The target is Vps25 (vacuolar protein-sorting-associated protein 25) from Dictyostelium discoideum: MSNQVFQFPPYYHKEPFFTIQPILNTRKKQFQMWQDLILQYCRYYKIYELDINESIKSNSVLFNNEKINRKLSREALKSIIDDIIENGFAEWVDKEKEKEKEKDKDNNNNNRVLIMWRKPDEWASLIYKWVADCGLLNTVLTVWEIQNGDDSKKQEFHQLNTTILMKSLKVLEKQSKCQTFSQDENVGVKFFSI

The starting antibody Fv is: VH: QVQLQESGPGLVKPSETLSLTCTVSGGSISWYYWTWIRQPPGKGLEWIGYIYYSGDTDYNPSLKSRATISVDTSKNQFSLKLSSVTAADTAVYYCARDEYYKNPHGWYDAFDIWGQGTLVTVSS VL: AIQMTQSPSSLSASVGDRVTITCRASQGIRNYLGWYQQKPGKAPKLLIYAASSLQSGVPSRFAGRGSGTDFTLTISSLQPEDFATYYCLQDYNYPWTFGQGTKVEIK

This is the structural model for those sequences.
């Protein structure tokens, strides 16, 4: 894994891919391709958050193809991200519509994006199955043990972003499959048989 | 040299479901849009719909209530099911790869690779 | 849906003739138009994309022109292998739609 690089799809090397297409049906196809590329790239490198400003400033290879001298504009990237959010595969991290200060932090607050190549309900199912398979139902685990413990090292949710993990546990709580609680400086979780 | 080959029953009874599979060989199904097109005998071509390899679909409104396109990436295949068929569904069915082309004016789609086609006859 | 109307529906011509086929869209489609050739018993073959761009491997006697609603395919000197049915296809908006075809027959 660490010695390999992500293999970009053929369409990443075609210049019109980097310009928002004016025809609606072509643009829907383009946005589906960008969503798929972004999710697959982030899954490959275990990237749970994108910083839009930093991605543009650093000429991230995801959005800037130097071989063909094409990159997404900021406006294009924001439009693509908004579509991914609408489809439920991303959300703004800093969603504070704070204080109505028109020219300041609203742009900064809509800059970091949580990327969910698996949705919280899919992560929830993986975690619950692992807990059941390991014989840990009706015991207490910490969130840290699920995320970072030795027993989870081979699971895809190992080192999962904390926000996504908590969203996933909330899905299980709504299903009466677990309950979270404070435990000193950590969050504890008890998983239930159903 | 990517090649496409349609397969499925050549005869289907009215009111039943037509089921066809397109097998992709010499290349990968991944990262492409894949399309079904049909041609009634002696008539023109009709676009049925597409699937993106990850599952996104769209259909000709005339067939949307009856048509389902699916993909199995592990088998490098995509499929068409058309329910409640009548004699009007008798046609040669083609699968095709949707490749996009560039020129100075932007993105253009075309079907660069086609299967050889399979005749499906709807008859009692 | 965008309707594509081809004319003529058929034509007869001799080897060496210059042949022109027209395709008209029911609304503006800019240059989002392709041309396909189909011989009996065979799948269609792409000739032209983006109204005027020649597909790799297609002879230069084929030329596409037009934009908006009116398009032409011209074969500058008809060859024996060019007797076929020709279809235009708009890729401007879904559903994608073909013209009804133009059959080119030997005279």
């Amino acid at each position: 894994m660490s010695n390999q690089v992500f293999q970009f799809p053929p369409y990443y090397h075609k210049e019109p891919f980097f310009t928002i297409q004016p025809i609606l049906n072509t643009r829907k196809k383009q946005f589906q391709m960008w969503q798929d590329l972004i999710l697959q790239y982030c899954r490959y490198y275990k990237i749970y958050e994108l910083d839009i400003n930093e991605s543009i400033k650093s000429n991230s290879v995801l959005f800037n193809n130097e071989k063909i001298n094409r990159k997404l504009s900021r406006e294009a990237l924001k439009s693509i991200i908004d579509d991914i959010i609408e489809n439920g595969f991303a959300e703004w991290v800093d969603k504070e519509k704070e204080k109505e200060k028109e020219k300041d932090k609203d742009n900064n607050n809509n800059n970091r994006v949580l990327i969910m190549w698996r949705k919280p309900d899919e992560w929830a199912s993986l975690i619950y199955k692992w807990v059941a398979d390991c014989g840990l139902l009706n015991t207490v685990l910490t969130v840290w043990e699920i995320q970072n413990g030795d027993d989870s090292k081979k699971q895809e949710f190992h080192q999962l972003n904390t926000t996504i993990l908590m969203k996933s546990l909330k899905v299980l709580e709504k299903q009466s499959k677990c309950q979270t609680f404070s435990q000193d400086e950590n969050v504890g979780v008890k998983f239930f048989s159903i | 040299q990517v090649q496409l080959q349609e397969s499925g029953p050549g005869l289907v009874k009215p009111s039943e479901t037509l089921s066809l599979t397109c097998t992709v060989s010499g290349g990968s199904i991944s990262w492409y849009y894949w399309t079904w097109i049909r041609q009634p005998p002696g008539k023109g071509l009709e676009w049925i719909g597409y699937i993106y390899y990850s599952g996104d679909t769209d259909y000709n409104p005339s067939l949307k209530s009856r048509a389902t396109i699916s993909v199995d990436t592990s088998k490098n295949q995509f499929s068409l099911k058309l329910s409640s068929v009548t004699a009007a569904d008798t046609a040669v069915y083609y699968c095709a790869r949707d490749e996009y082309y560039k020129n100075p004016h932007g993105w253009y789609d075309a079907f660069d690779i086609w299967g050889q086609g399979t005749l499906v006859t709807v008859s009692s | 849906a965008i309707q594509m109307t081809q004319s003529p529906s058929s034509l007869s011509a001799s080897v060496g003739d210059r042949v022109t086929i027209t395709c008209r869209a029911s609304q503006g489609i800019r240059n989002y138009l392709g041309w396909y050739q189909q011989k009996p018993g065979k799948a269609p073959k792409l000739l032209i994309y983006a109204a005027s761009s020649l597909q790799s491997g297609v002879p230069s006697r084929f030329a596409g022109r037009g934009s908006g609603t009116d398009f032409t395919l011209t074969i500058s000197s008809l060859q024996p292998e060019d007797f076929a049915t020709y279809y235009c296809l708009q890729d401007y908006n879904y559903p994608w739609t073909f013209g009804q075809g133009t059959k080119v027959e030997i005279k």

The site runs from a nonpolar patch at Pro9, Pro10 and Tyr11, past Lys14, Glu15, Pro16 and Phe17, to a helical face carrying Lys29, Gln32, Met33, Asp36 and Gln40. The heavy chain covers most of it, while the light chain sits by Ile23 and Asn25. Antibody residues carry H: or L: and are numbered sequentially along each chain; target residues have no prefix. All structures and binding changes here are computational predictions, not observations.

The first mutant combines H:tryptophan 31 to proline, H:tyrosine 52 to aspartate, H:tryptophan 107 to leucine and L:tyrosine 94 to serine, and predicted affinity falls sharply. In the starting design, H:Trp31 in CDR-H1 covers the Pro9 patch, H:Tyr52 in CDR-H2 hydrogen bonds to Tyr11 and Asp36, H:Trp107 in CDR-H3 lies against Pro16, Phe17 and Met33, and L:Tyr94 in CDR-L3 bonds to Lys29. The mutant cannot be placed reliably on the target. Losing so much aromatic surface is the likely cause, though no single mutation can be blamed.

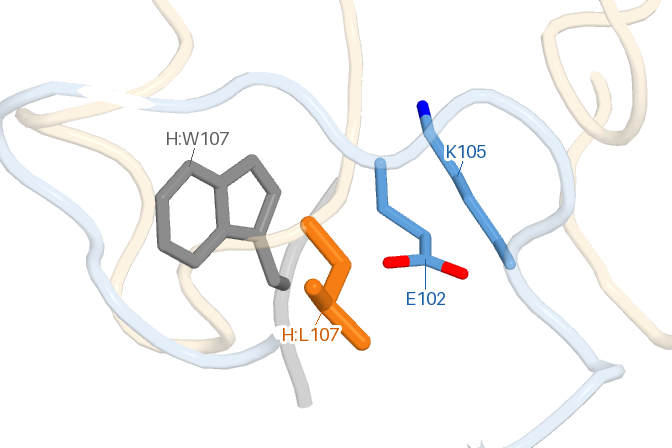
H:tryptophan 107 to leucine is shown with the old binder overlaid on the new pose, the old side chain gray, the new one orange, and target Glu102 and Lys105 blue. Each close-up shows one of several predicted models, with close polar atoms joined by dashes; the text follows the consensus of the predictions, so the two can differ.

Changing H:tyrosine 100 to aspartate and H:aspartate 109 to glutamate, both in CDR-H3, leaves predicted affinity about the same. H:Asp100 trades the ring's packing on Tyr11 and Pro16 for a salt bridge with Lys14, and H:Glu109 keeps the bridge to Lys29. Nearby, H:Lys102 loses its bridge to Glu15, so gains and losses may cancel. The starting design remains the parent sequence.

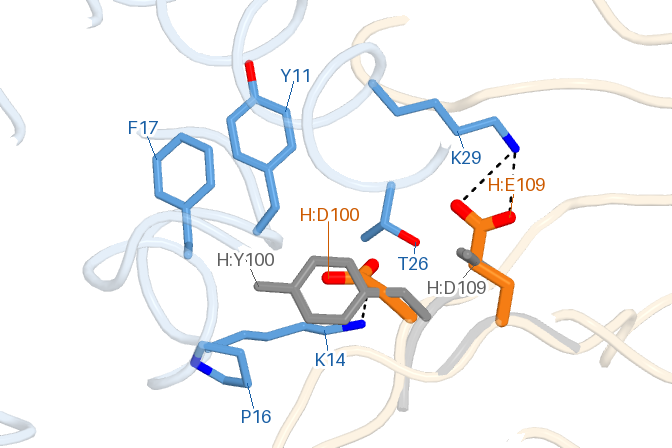
H:tyrosine 100 to aspartate and H:aspartate 109 to glutamate appear with Tyr11, Lys14, Pro16 and Lys29.

Together, H:aspartate 56 to glutamate, H:tyrosine 101 to threonine, H:lysine 102 to tyrosine and H:tyrosine 108 to aspartate are predicted to strengthen binding. H:Glu56 rests on Gln32 as the aspartate did, H:Tyr102 keeps Pro16 but gives up Glu15, and H:101 and H:108 have no stable target contact before or after. H:Trp107 gains a backbone hydrogen bond to Gln21, but that also appears in the previous mutant, so the contacts do not readily explain the gain. This becomes the parent sequence.

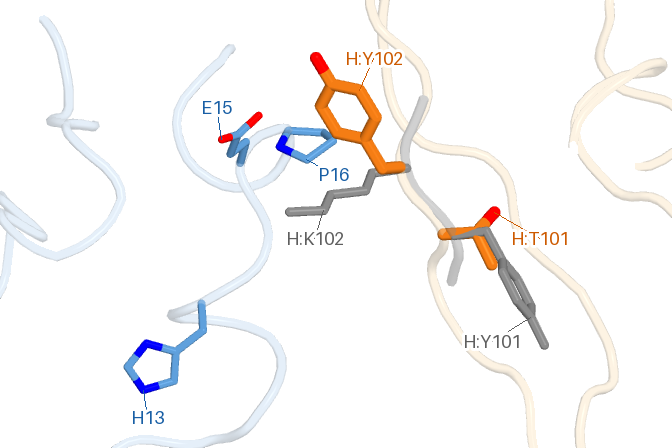
H:lysine 102 to tyrosine and H:tyrosine 101 to threonine are drawn with His13, Glu15 and Pro16.

With H:tryptophan 31 to phenylalanine, H:serine 54 to histidine, H:glutamate 56 to asparagine, H:tyrosine 100 to leucine and H:threonine 101 to methionine, predicted affinity falls. The smaller H:Phe31 still covers the Pro9 patch but no longer reaches Phe6, Asp36 or Leu37. H:Leu100 loses Tyr11, and L:Tyr94 loses its bond to Lys29. New hydrogen bonds form from H:His54 to Asp36 and Gln40 and from H:Asn56 to Gln32, but they plausibly fail to repay the lost packing. None of these mutations is kept.

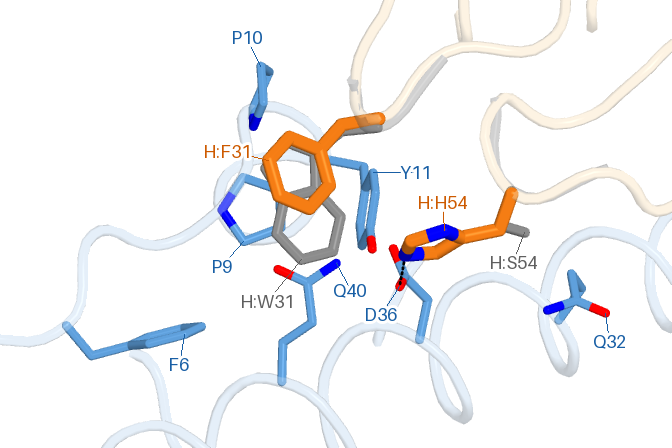
H:tryptophan 31 to phenylalanine and H:serine 54 to histidine appear with Phe6, Pro9, Pro10, Tyr11, Asp36 and Gln40.

The combination of H:tryptophan 31 to asparagine, H:tyrosine 52 to methionine, H:tryptophan 107 to glutamine and L:tyrosine 92 to phenylalanine is predicted to weaken binding greatly, and is discarded. No trustworthy pose emerges, so the new contacts are unknown. L:Tyr92, which lies on Ile23, loses only a hydroxyl, whereas the heavy chain loses the same three aromatics as in the first mutant. That suggests they matter as a group.

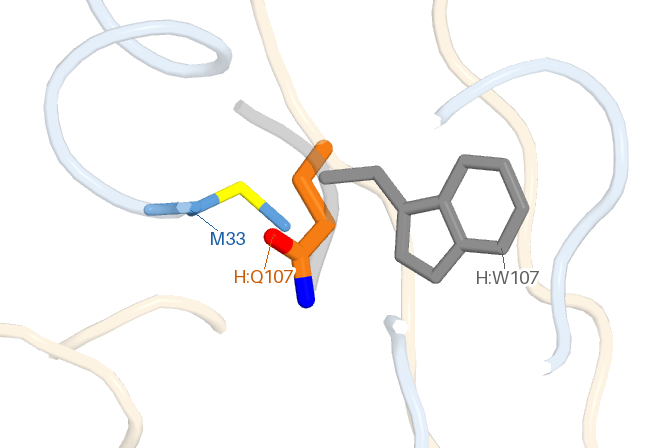
H:tryptophan 107 to glutamine is shown with Met33, the old binder overlaid on the new pose.

The next mutant carries H:aspartate 58 to glutamate, H:aspartate 98 to glutamate, H:threonine 101 to tyrosine, H:tyrosine 102 to lysine and H:aspartate 108 to serine, and predicted affinity rises. H:101 and H:102 are back to their starting residues, and H:Lys102 recovers the Glu15 salt bridge, although it sits near the positive Arg70. H:Glu98 keeps the bridge to Lys29, while H:Tyr33 loses its bond to that residue's backbone. H:58, H:101 and H:108 make no lasting target contact. Better charge pairing may contribute, but no mutation is tested alone. All five enter the parent sequence.

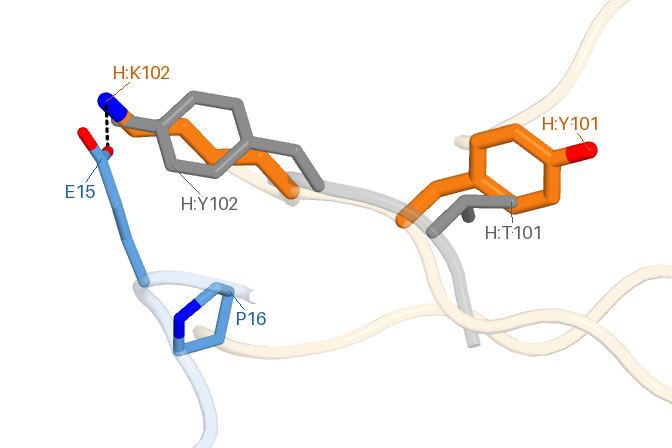
H:tyrosine 102 to lysine and H:threonine 101 to tyrosine are drawn with Glu15 and Pro16.

On its own, L:tyrosine 94 to asparagine makes little difference to predicted affinity and is not kept. The tyrosine lies against Asn25 and bonds to Lys29. The shorter asparagine bonds to Asn25 instead, while L:Asn93 loses its own bond there. This edge seems to accept more than one polar arrangement.

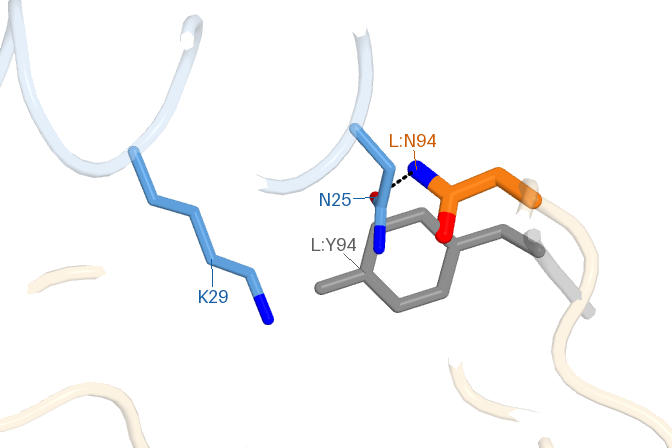
L:tyrosine 94 to asparagine appears with Asn25 and Lys29.

After H:serine 54 to lysine, H:glutamate 98 to tyrosine and H:tyrosine 100 to isoleucine, predicted affinity holds roughly level. H:Lys54 forms a salt bridge with Asp36, and the packing at H:100 shifts from Met33 to Lys14. Lys29, however, loses both its bridge to H:98 and its bond to L:Tyr94. These changes may offset one another, and the parent sequence stands.

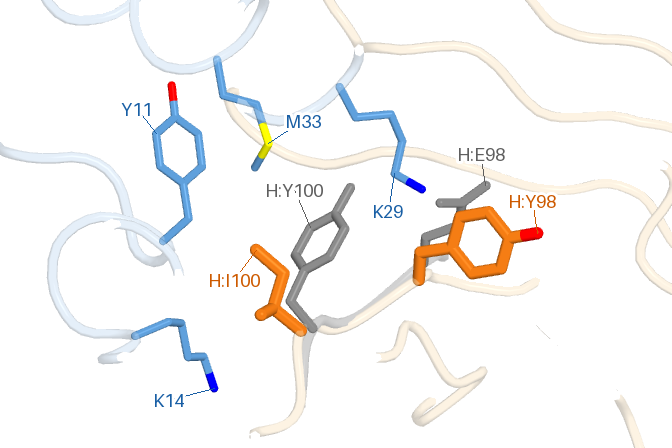
H:tyrosine 100 to isoleucine and H:glutamate 98 to tyrosine are shown with Tyr11, Lys14, Lys29 and Met33.

Pairing H:tyrosine 100 to tryptophan with L:asparagine 31 to serine is predicted to leave binding essentially unchanged. The larger ring reaches Lys14 and Lys29 as well as Met33, but H:Trp107 comes off Met33, so packing may simply be redistributed. Neither residue at L:31 in CDR-L1 holds a target contact. Both mutations are dropped.

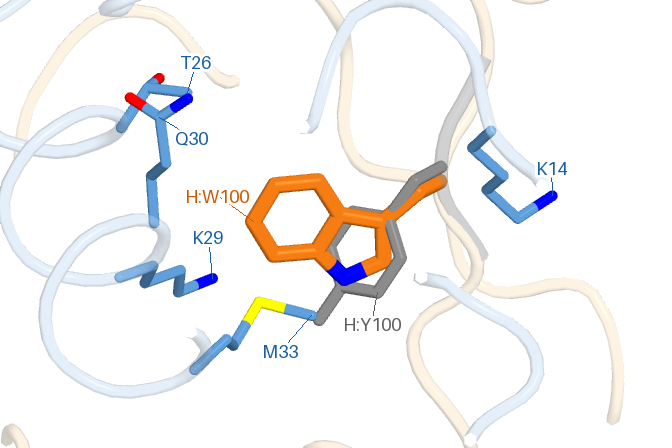
H:tyrosine 100 to tryptophan is drawn with Lys14, Thr26, Lys29, Gln30 and Met33.

Taken alone, H:tyrosine 100 to isoleucine is predicted to strengthen binding slightly, and it joins the parent sequence. Where the tyrosine touches only Met33, isoleucine touches Lys14 too. A compact branched side chain may fit well between methionine and the lysine's hydrocarbon stem. Tryptophan reaches both without a gain in the previous mutant, so contact alone is not the explanation.

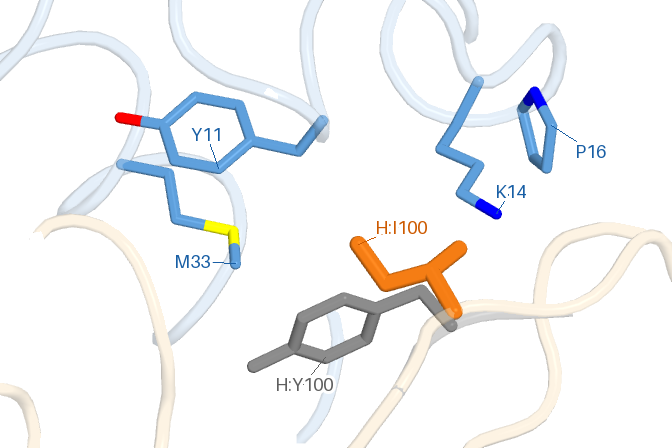
H:tyrosine 100 to isoleucine appears with Tyr11, Lys14, Pro16 and Met33.

With H:serine 54 to lysine and H:glutamate 99 to tryptophan, predicted affinity barely moves, and neither is retained. H:Trp99 in CDR-H3 exchanges the Lys14 salt bridge for packing against Pro10, Tyr11 and Lys14. H:Lys54 reaches Asp36 without a bridge, and H:Tyr52 loses Met33. The added nonpolar contact apparently only replaces what is lost.

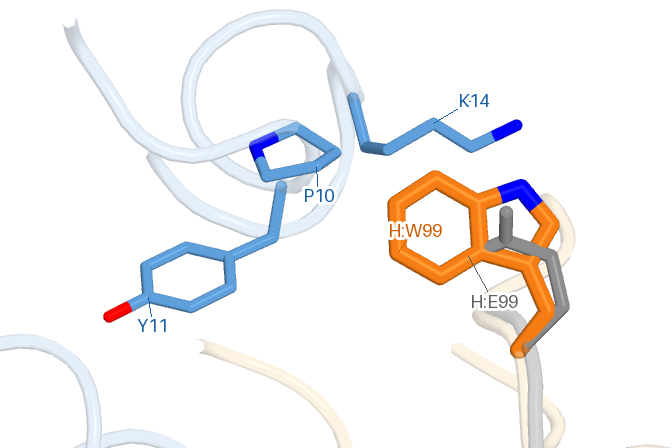
H:glutamate 99 to tryptophan is shown with Pro10, Tyr11 and Lys14.

Mutating H:tyrosine 33 to arginine in CDR-H1 gives about the same predicted affinity. Arginine preserves the packing on Lys29 and Met33 and the hydrogen bond to Gln32, and adds a bond to the Lys29 backbone. It also brings positive charge close to Lys29, and H:Ile100 loses Met33, which may cancel any benefit. The tyrosine stays.

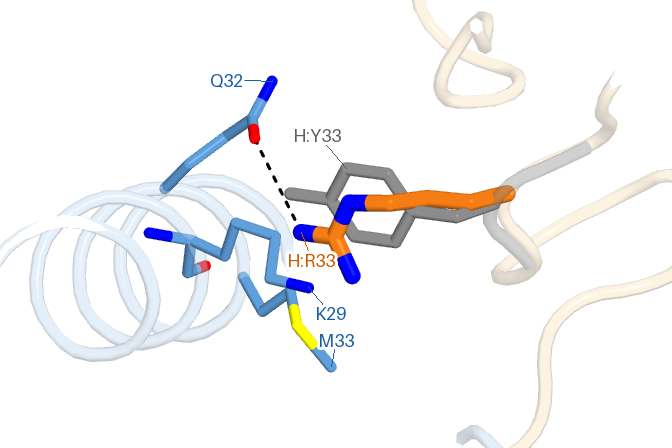
H:tyrosine 33 to arginine is drawn with Lys29, Gln32 and Met33.

Combining H:serine 54 to lysine with H:histidine 105 to tyrosine has no appreciable effect on predicted binding, so neither goes forward. Unlike the serine, H:Lys54 engages Asp36, through a salt bridge, while either residue at H:105 in CDR-H3 only grazes Pro22. Asp36 already bonds to H:Tyr52 and H:Tyr53, so another partner may add little.

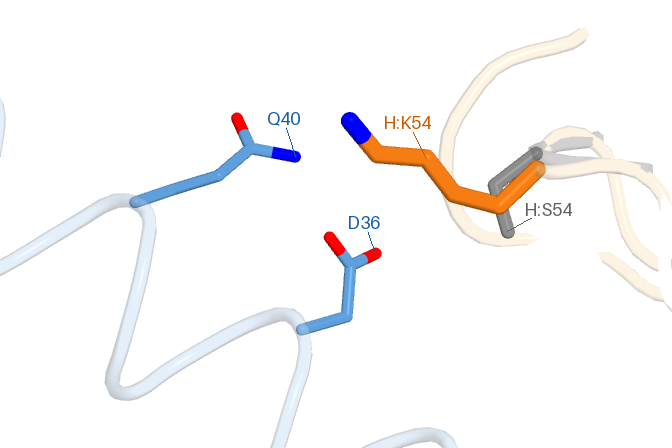
H:serine 54 to lysine appears with Asp36 and Gln40.

When H:serine 54 to lysine comes with L:aspartate 91 to histidine, predicted affinity stays near that of the parent sequence, which is retained. H:Lys54 leans on Asp36, and L:His91 in CDR-L3 brushes Ile23, where the aspartate has no stable contact. Elsewhere H:Trp107 gains packing on Lys29, but H:Asp109 loses its salt bridge there. This looks like another even trade.

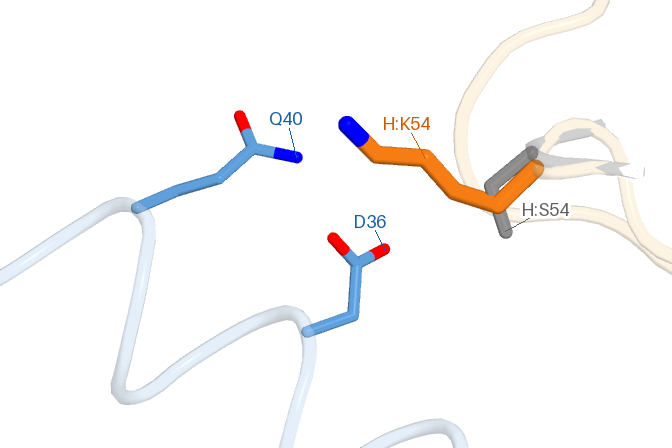
H:serine 54 to lysine is shown in this mutant with Asp36 and Gln40.

The best design is therefore the parent sequence established by the lone isoleucine mutation: VH: QVQLQESGPGLVKPSETLSLTCTVSGGSISWYYWTWIRQPPGKGLEWIGYIYYSGETEYNPSLKSRATISVDTSKNQFSLKLSSVTAADTAVYYCAREEIYKNPHGWSDAFDIWGQGTLVTVSS VL: AIQMTQSPSSLSASVGDRVTITCRASQGIRNYLGWYQQKPGKAPKLLIYAASSLQSGVPSRFAGRGSGTDFTLTISSLQPEDFATYYCLQDYNYPWTFGQGTKVEIK

It is predicted to bind far more strongly than the start. The net changes are H:aspartate 56 to glutamate, H:aspartate 58 to glutamate, H:aspartate 98 to glutamate, H:tyrosine 100 to isoleucine and H:tyrosine 108 to serine.

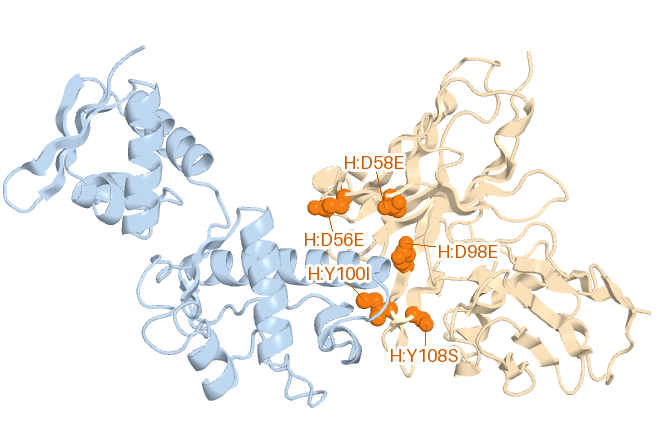
The final complex shows the target in pale blue, the binder in pale orange, and side chains that differ from the start as orange spheres.

For this target, the predictions favor an aromatic core: tryptophan at H:31 across the Pro9 patch, tryptophan at H:107 against Pro16, Phe17 and Met33, and tyrosine at H:52 bonding to Tyr11 and Asp36. Around it they favor complementary charges, with acids at H:98 and H:109 for Lys29 and lysine at H:102 for Glu15, though the evidence for both core and charges comes from combined mutations. Isoleucine at H:100 offers a slight predicted advantage over tyrosine. H:33, H:99 and L:94 tolerate the alternatives tried, which still engage the target, while lysine at H:54 brings no evident gain in any combination. The main thing to avoid is replacing the core aromatics together with smaller or more polar side chains.